Side-chain replacements in a minibinder against an octopus MMS2-like protein

The target is the ubiquitin-conjugating enzyme variant MMS2-like from Octopus vulgaris.

Target sequence: MRSNLGTIGSPNADISSEVPRNFKLLDELELSEKGFGDGTISWGLCDSSDTTLTHWNGIIMGPFKVFPTYWTPKSAYEDNTYSLAIECGSKYPQKPPLVKFRTKINLKCVRMETGEVRTDYISQVITSEVPTLRNWNRKCGIKDVLLDIRNLMAHSKIKKNQQPPPELY

Starting binder sequence: MNEELRKRFVELQEAIVDLAYSGAGSPDFNKVKEQMLDLYQEMRKNAKDEKEREEIEALFNALFRVFLPIRQARRQEKKEQ

Predicted starting complex, target first:
């Protein structure tokens, strides 16, 4: 009797991979394979044999200004393609993915993960200042994060000469 | 788990294997995925206790481990053509 009262659907899994999470991520995989929008963002699994659907690549094409002028110069990000690492953990989509740039970038929502002088960490961590990551809900997905990041690039005041070389960390 | 749901699960396993040996494309994989979701939800709805829910989770985790490699292998073959 008591087991009928709202315990259904509890993520009571000592099971490392949750089935509803896998259905959502499979939908996101299908969307990535069909091609999304105008192709300025894309994503896919790091390893096509990853049955946990955990580790993803993201790609963002740097936005350009449609009508550049002397007063509104070209975007600091155009002519570059940015690679990201996206990790959808076991609590996804209740919790947002962890997102890091693999490509060096100067962007307000991005900070160094640590103060270490080590050169072996491979990305800058995306902060919760990205609107989708700040206001995450279980209906959000990988596409929403990438779109918001690209929109931040498009509205960034950071100039092209303030960008690091577009190389991997 | 009742006999009707068990029969449907076996039929679903067979449908997944058939995808590997047919000329299946993305719509065929999507249809089987929807069948997987429908059965999962019905089995969860009919589960009596937490033990049965854990068994359902284990069954469908195993099903995904079969489904996804088949899907990804067919996707790779399509790209190469």
């Amino acid at each position: 009797m008591r087991s009928n009262l709202g315990t259904i659907g509890s993520p009571n899994a000592d099971i490392s991979s949750e089935v509803p999470r896998n259905f959502k991520l499979l939908d996101e995989l299908e969307l990535s394979e069909k091609g999304f929008g105008d192709g300025t963002i894309s994503w896919g699994l790091c390893d096509s044999s990853d049955t946990t659907l955990t580790h993803w690549n993201g790609i963002i094409m740097g936005p350009f200004k449609v009508f550049p002028t002397y007063w509104t110069p070209k975007s600091a990000y155009e002519d570059n393609t940015y690679s990201l690492a996206i990790e959808c953990g076991s609590k996804y989509p209740q919790k947002p993915p962890l997102v890091k740039f693999r490509t060096k970038i100067n962007l307000k929502c991005v900070r160094m993960e640590t103060g270490e002088v080590r050169t072996d960490y491979i990305s800058q961590v995306i902060t919760s200042e990205v609107p989708t990551l700040r206001n995450w809900n279980r209906k959000c997905g990988i596409k929403d994060v990438l779109l918001d990041i690209r929109n931040l690039m498009a509205h960034s005041k950071i100039k092209k000469n303030q960008q690091p070389p577009p190389e991997l960390y | 788990m009742n006999e009707e749901l068990r029969k449907r699960f076996v039929e679903l396993q067979e449908a997944i294997v058939d995808l590997a040996y047919s000329g299946a494309g993305s719509p065929d994989f999507n249809k089987v995925k929807e069948q997987m979701l429908d059965l999962y939800q019905e089995m969860r709805k009919n589960a009596k206790d937490e033990k049965e829910r854990e068994e359902i989770e284990a069954l469908f985790n195993a099903l995904f481990r079969v489904f996804l490699p088949i899907r990804q292998a067919r996707r790779q073959e399509k790209k190469e053509q």

Every complex described here is a computed model, and every binding outcome is a prediction, not a measurement.

The first variant makes R65K+R75K in the starting binder, and the predicted effect is positive. Both positions are in helix 3. Position 65 has no lasting contact with the target as either arginine or lysine. R75 rests against target E33, and K75 keeps that contact while adding a salt bridge. The new charge pair is a plausible source of the gain, although the replacements are not tested separately. This variant becomes the parent, the design on which further changes are made.

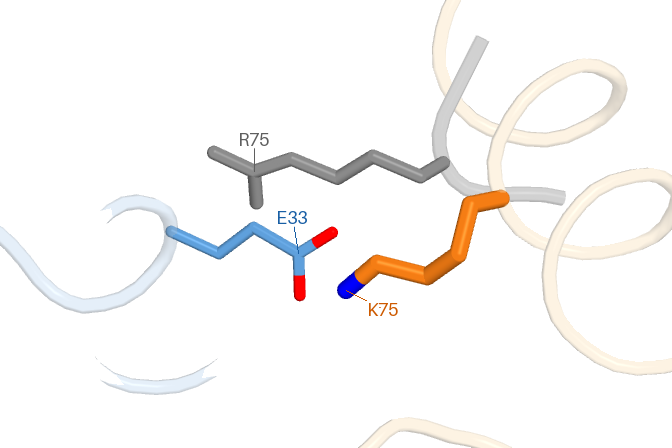
R75K beside target E33, with the old side chain in gray, the new one in orange and the target in blue. The close-ups each come from a single predicted structure, whose polar contacts are dashed; the description keeps to bonds found in a majority of the models.

F64Y+Q76H, also in helix 3, has a strongly negative predicted effect. In the parent, F64 lies against target N22 and F23, and Q76 hydrogen-bonds to target S48. The variant cannot be placed reliably on the target, so its contacts are unknown. Tyrosine's hydroxyl may be hard to accommodate where the plain ring sits, but the histidine could also be responsible. The parent stays.

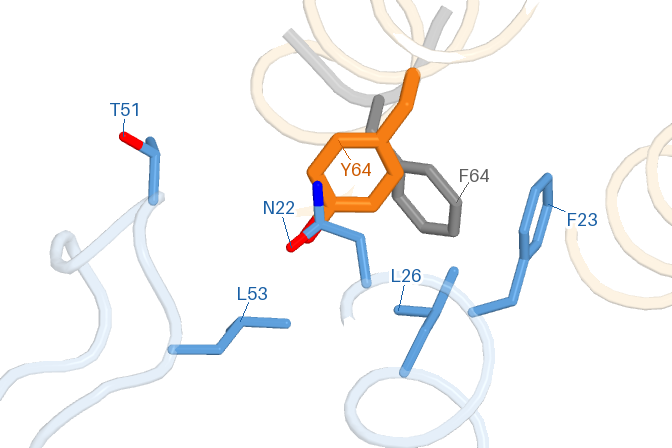
F64Y with target N22, F23, L26, T51 and L53.

For K33F+Y40S+P69Q, the predicted effect is negative and large. In helix 2, binder K33 forms salt bridges with target D27 and E30; phenylalanine touches target F23, L26 and D27 but cannot pair with a charge. Y40S gives up contact with target F23 and only grazes P20. In helix 3, Q69 meets target T51 as the proline does. The binder also shifts on the target. Lost charge pairing and lost aromatic packing are both reasonable explanations, and none of the replacements is kept.

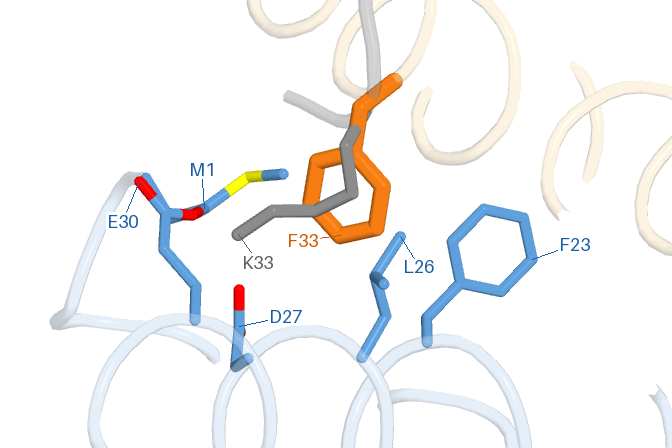
K33F near target F23, L26, D27 and E30.

I16V+Q76E gives a negative predicted effect. Binder position 16, in helix 1, has no stable target contact in either form. At position 76, the hydrogen bond to target S48 fades to a marginal touch, perhaps because glutamate lacks the hydrogen-bond donor of glutamine. The binder moves, so that F64 trades target F23 for L26 and L53, and Y40 also leaves F23. The variant is dropped.

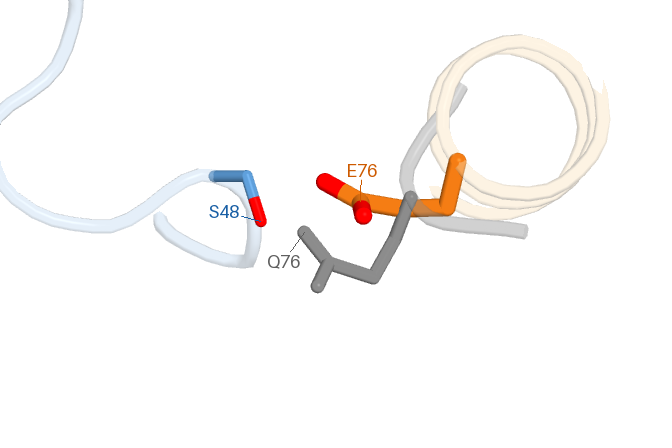
Q76E next to target S48.

With R44H+F64L, the predicted effect is strongly negative. Position 44, in helix 2, engages the target in neither model. L64 still meets target F23 but exchanges N22 for V19, while binder Y40 and Q72 lose their contacts with target F23 and S48, respectively. Leucine preserves hydrophobicity, so the result suggests that the flat shape of the ring matters at position 64. The parent is unchanged.

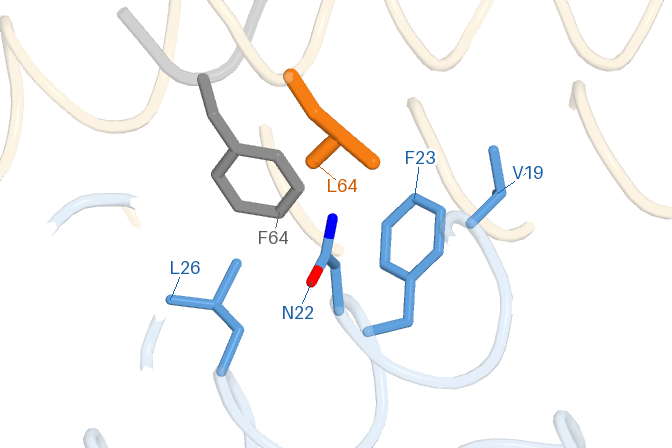
F64L among target V19, N22, F23 and L26.

K45R+L68F has a positive predicted effect. Binder position 45, in helix 2, makes no sustained contact before or after. In helix 3, L68 reaches only target T51 and L53, whereas F68 keeps these and extends to L26, L29, L45 and D50. The larger ring appears to fill a leucine-rich patch, which makes it the likelier contributor. As the binder settles into a new position, N61 hydrogen-bonds to target N22 and F64 gains target L26 and L53, though binder Y40, F67 and R71 each give up some packing. Both replacements pass into the new parent.

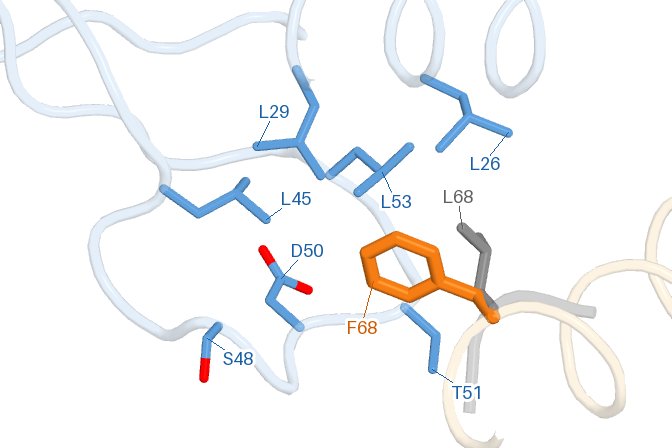
L68F with target L26, L29, L45, D50, T51 and L53.

R45M+F60M+F64M brings a large negative predicted effect. Binder position 45 stays out of the interface. In helix 3, F60 only brushes target N22, and M60 lies against F23. M64 retains target N22 and F23 but loses L26 and L53. A flexible methionine seems a poor substitute for a rigid ring spanning this surface, although the other replacements may contribute. The variant is set aside.

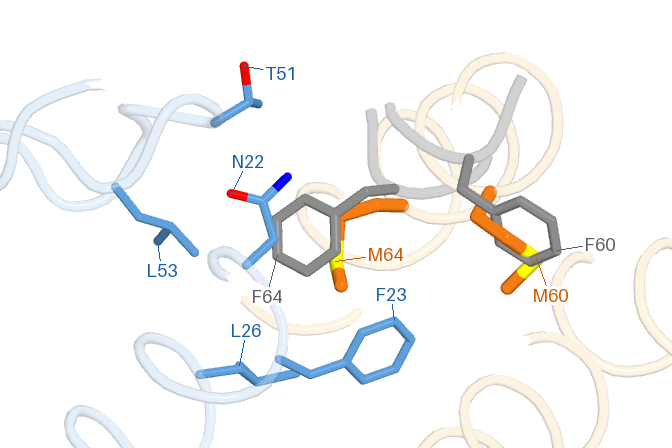
F64M and F60M with target N22, F23, L26, T51 and L53.

The predicted effect of E34D+N61D is neutral. Neither acid at position 34, in helix 2, holds a target contact. In helix 3, N61D reduces the hydrogen bond with target N22 to a faint touch, which suggests that this bond adds little to predicted binding. The parent keeps E34 and N61.

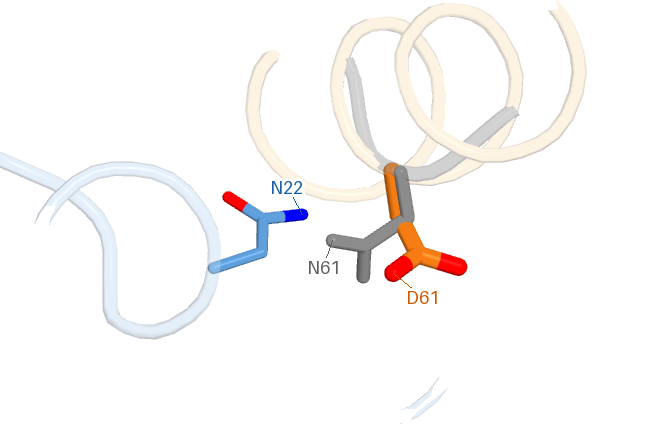
N61D beside target N22.

F67I+F68I replaces neighboring rings in helix 3, with a strongly negative predicted effect. F67 only skims target L26, and I67 has no regular partner. The change at 68 is greater: isoleucine keeps target T51 and L53 and picks up N22, but loses L26, L29, L45 and D50. The binder shifts, separating N61 from target N22 and F64 from target L53. A shorter, beta-branched side chain probably cannot reach across the leucine patch. Neither replacement is retained.

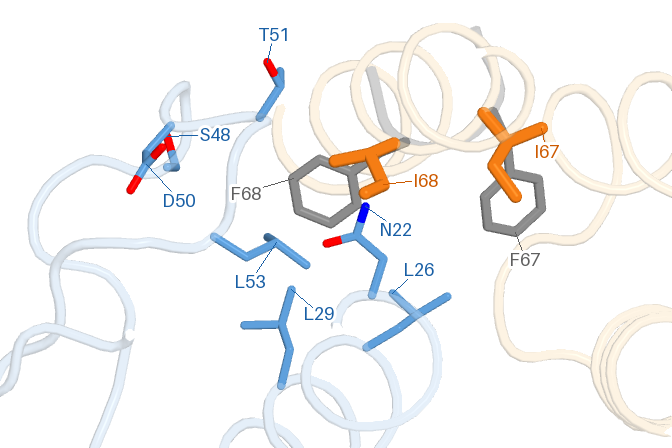
F68I and F67I with target N22, L26, L29, D50, T51 and L53.

For M36L+R71Q, the predicted effect is negative by a wide margin. In helix 2, L36 keeps the methionine's contact with target F23 and adds P20. In helix 3, R71 lies along target L26 and forms a salt bridge with E33, while Q71 offers only a hydrogen bond to target E30. Binder K33, F68 and P69 also lose some packing. Arginine's long stem and charged tip plausibly suit this boundary between nonpolar and acidic surface. The parent stands.

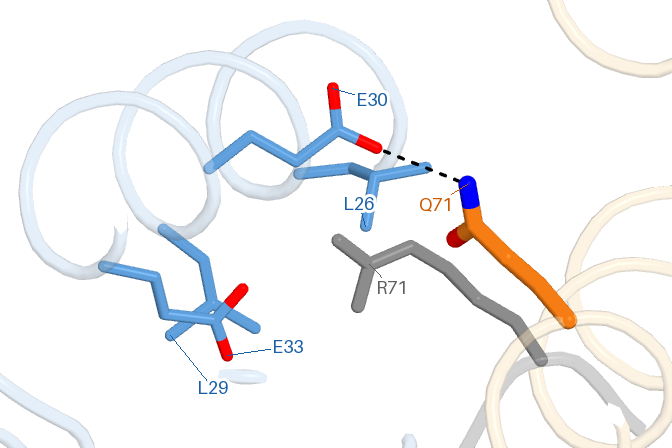
R71Q near target L26, L29, E30 and E33.

M36L+R44N has a negative predicted effect. Position 36 stays against target F23. In the current parent, R44 forms a salt bridge with target E18, but the shorter, uncharged N44 just reaches target I15. New contacts from binder L37 to target P20 and from Q41 to target S16 and S17 apparently do not compensate. The lost charge pair is the likelier cause, and the variant is discarded.

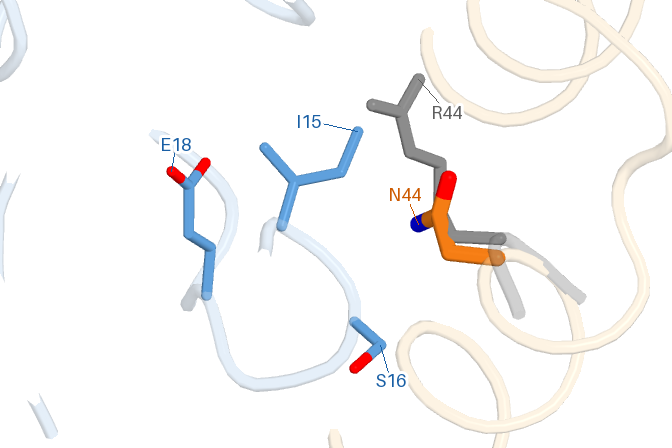
R44N with target I15, S16 and E18.

Q41F+N61D+P69T gives a positive predicted effect. In helix 2, Q41 touches target E18, whereas F41 lies along target S16, S17, E18 and V19. D61 again gives up the hydrogen bond to target N22. T69 has less contact with target T51 than proline does, and binder K65 now leans on that residue. The ring covers more surface, and removing a proline may relieve strain in helix 3, but the gain cannot be assigned to any one replacement. All three enter the new parent.

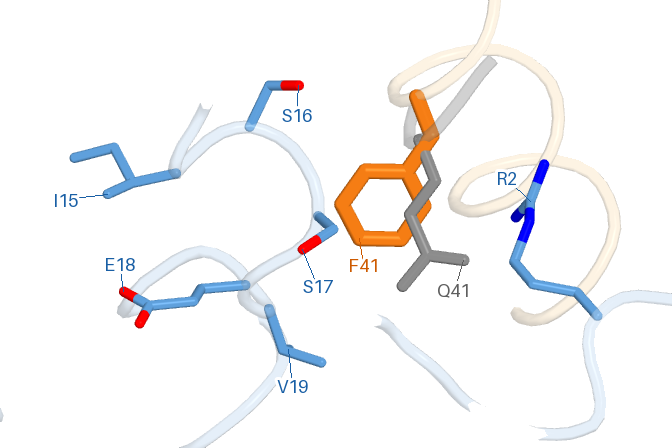
Q41F alongside target S16, S17, E18 and V19.

With E4I+V10A+G23N, the predicted effect is negligible. Binder positions 4 and 10 are in helix 1 and position 23 is in a loop. None has a persistent target contact before or after, which is consistent with the outcome. The replacements are not carried forward.

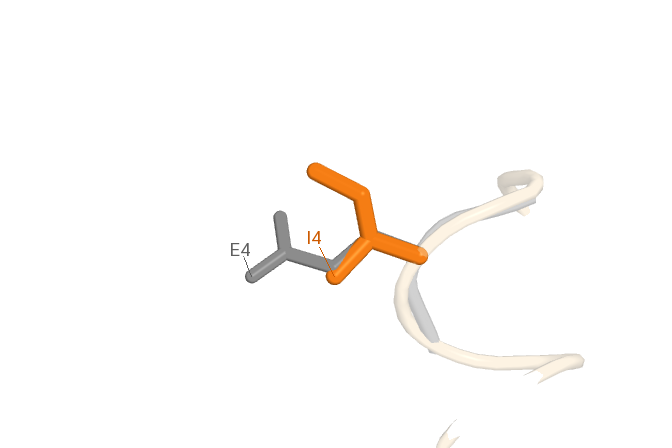
E4I, with no target residue near enough to be drawn.

L59M+T69I, both in helix 3, is neutral in its predicted effect. Position 59 remains without a target partner. I69 makes fuller contact with target T51 than threonine does, yet brings no predicted benefit, so packing from this position seems to matter little. The parent keeps L59 and T69.

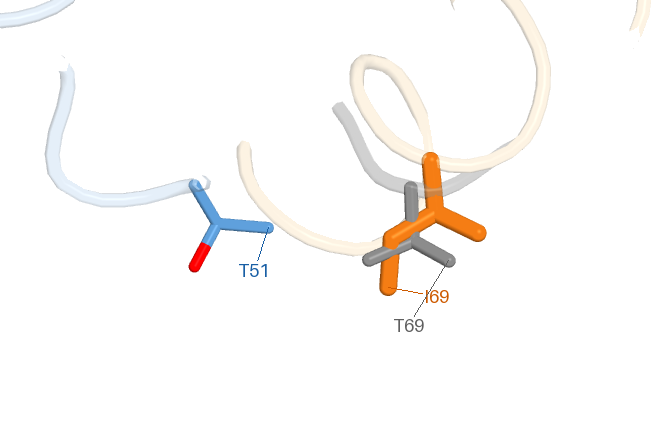
T69I next to target T51.

D38S+F64N has a large negative predicted effect. Position 38, in helix 2, holds no target contact either way. N64 stays against target N22 and F23 but loses L26 and L53, and binder R71 also leaves L26. A small polar amide is presumably a poor match for these leucines. Contacts gained elsewhere, including a hydrogen bond from D61 to target N22, do not rescue the variant, and it is dropped.

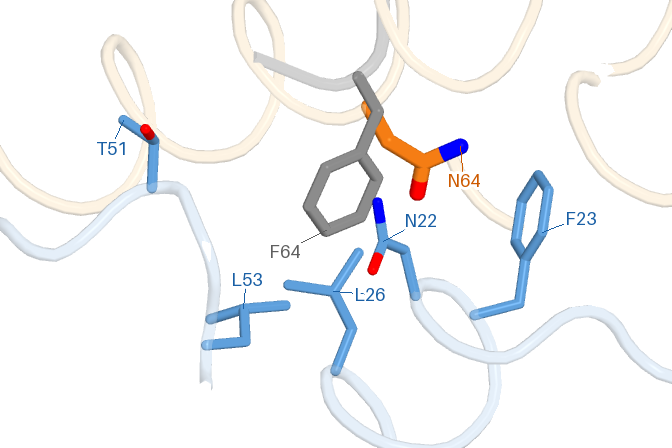
F64N among target N22, F23, L26, T51 and L53.

D38E+F41S has essentially no predicted effect. Position 38 is still disengaged. S41 merely grazes target S16, giving up the ring's contacts from S16 through V19. The contacts do not explain why this costs so little, and the result cautions against crediting F41 alone for the earlier gain. The parent remains in place.

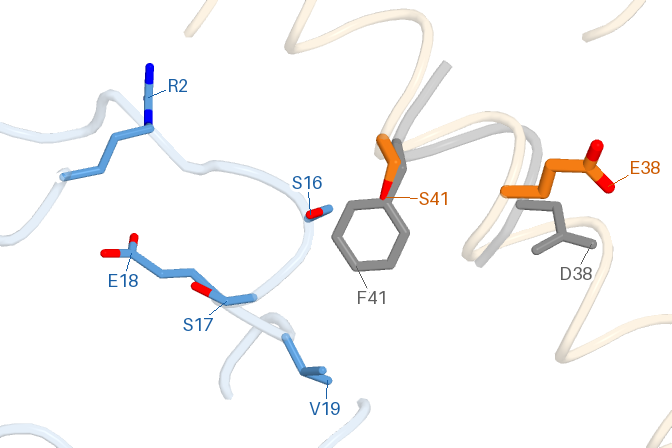
F41S and D38E with target S16, S17, E18 and V19.

For N30H+M36L, both in helix 2, the predicted effect is neutral. Binder position 30 loses a glancing contact with target E30. L36 preserves the contact with target F23, and binder L37 gains target P20. Leucine thus looks tolerated at 36, which points toward R71Q and R44N as the costly replacements in the earlier M36L variants. This variant is not adopted.

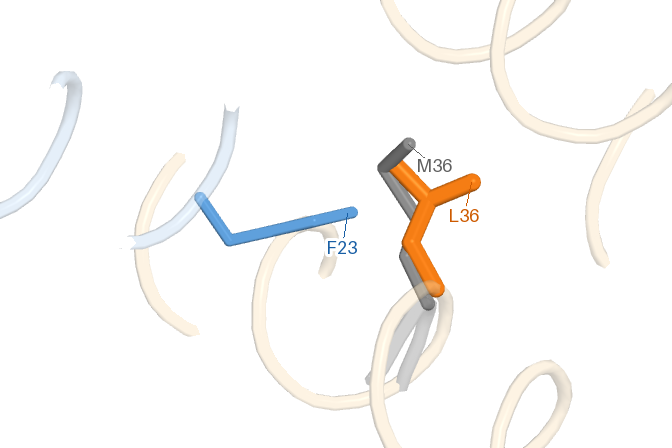
M36L beside target F23.

K33M+F64I produces a strongly negative predicted effect. Binder M33 keeps target L26 but loses F23 and the salt bridges to D27 and E30. I64 holds target N22 and F23 without reaching L26 or L53. The binder shifts, gaining contacts through its own A24, G25 and F29, while R71 leaves target L26 and Q72 loses its hydrogen bond to the backbone of target S48. Either replacement could account for the loss, and neither is kept.

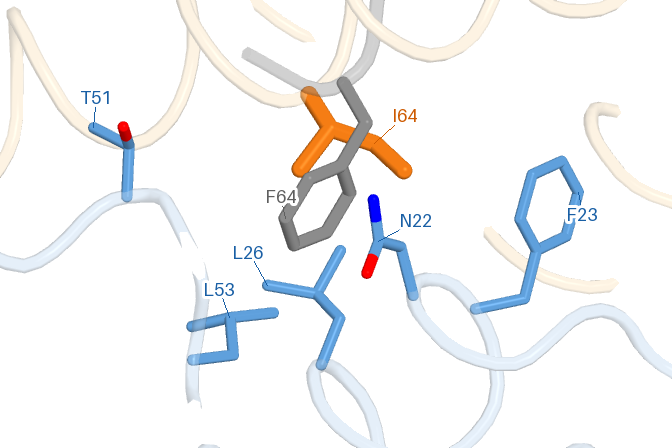
F64I with target N22, F23, L26, T51 and L53.

The best design overall is the parent established by Q41F+N61D+P69T. Relative to the start it carries Q41F+K45R+N61D+R65K+L68F+P69T+R75K. Their combined predicted effect is strongly positive, and the interface is modeled with confidence.

Final binder sequence: MNEELRKRFVELQEAIVDLAYSGAGSPDFNKVKEQMLDLYFEMRRNAKDEKEREEIEALFDALFKVFFTIRQARKQEKKEQ

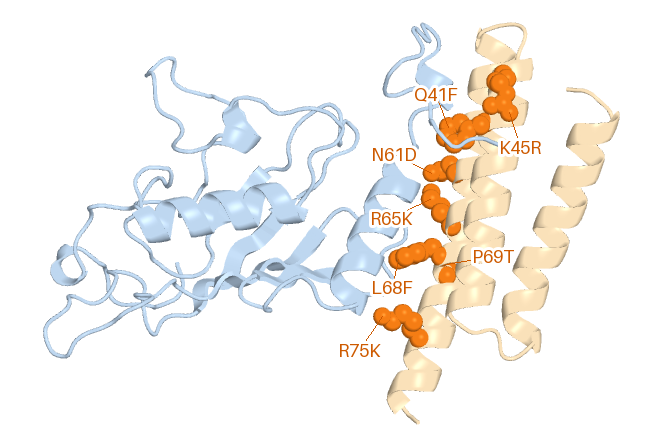
The whole final complex, with the target in pale blue, the binder in pale orange and the side chains that differ from the start as orange spheres.

Against this target, the predictions favor a nonpolar center bordered by positive charges, presented by binder helices 2 and 3. At the center they favor phenylalanine at binder position 64, against target N22, F23, L26 and L53, and at 68, across target L26, L29, L45 and L53. Every variant that replaces F64, whether with tyrosine, leucine, methionine, asparagine or isoleucine, fares far worse, although each also carries other changes. At 68, designs with phenylalanine outperform those with leucine or isoleucine. Binder M36 and L37 add nonpolar cover for target F23, and leucine appears acceptable at 36.

Around that center, the predictions favor long basic side chains: binder K33 facing target D27 and E30, and binder R71 and K75 facing target E33. Binder R44 may help through target E18, though that salt bridge is not present in every model, and Q72 supplies a hydrogen bond to the backbone of target S48. Binder positions 41, 61 and 69 accept more than one kind of side chain. The changes to avoid, as far as these predictions go, are replacing the central rings, removing the charge at binder 33 or 71, and possibly replacing Q76; extra contacts at the edge of the interface do not make up for them in the variants tried.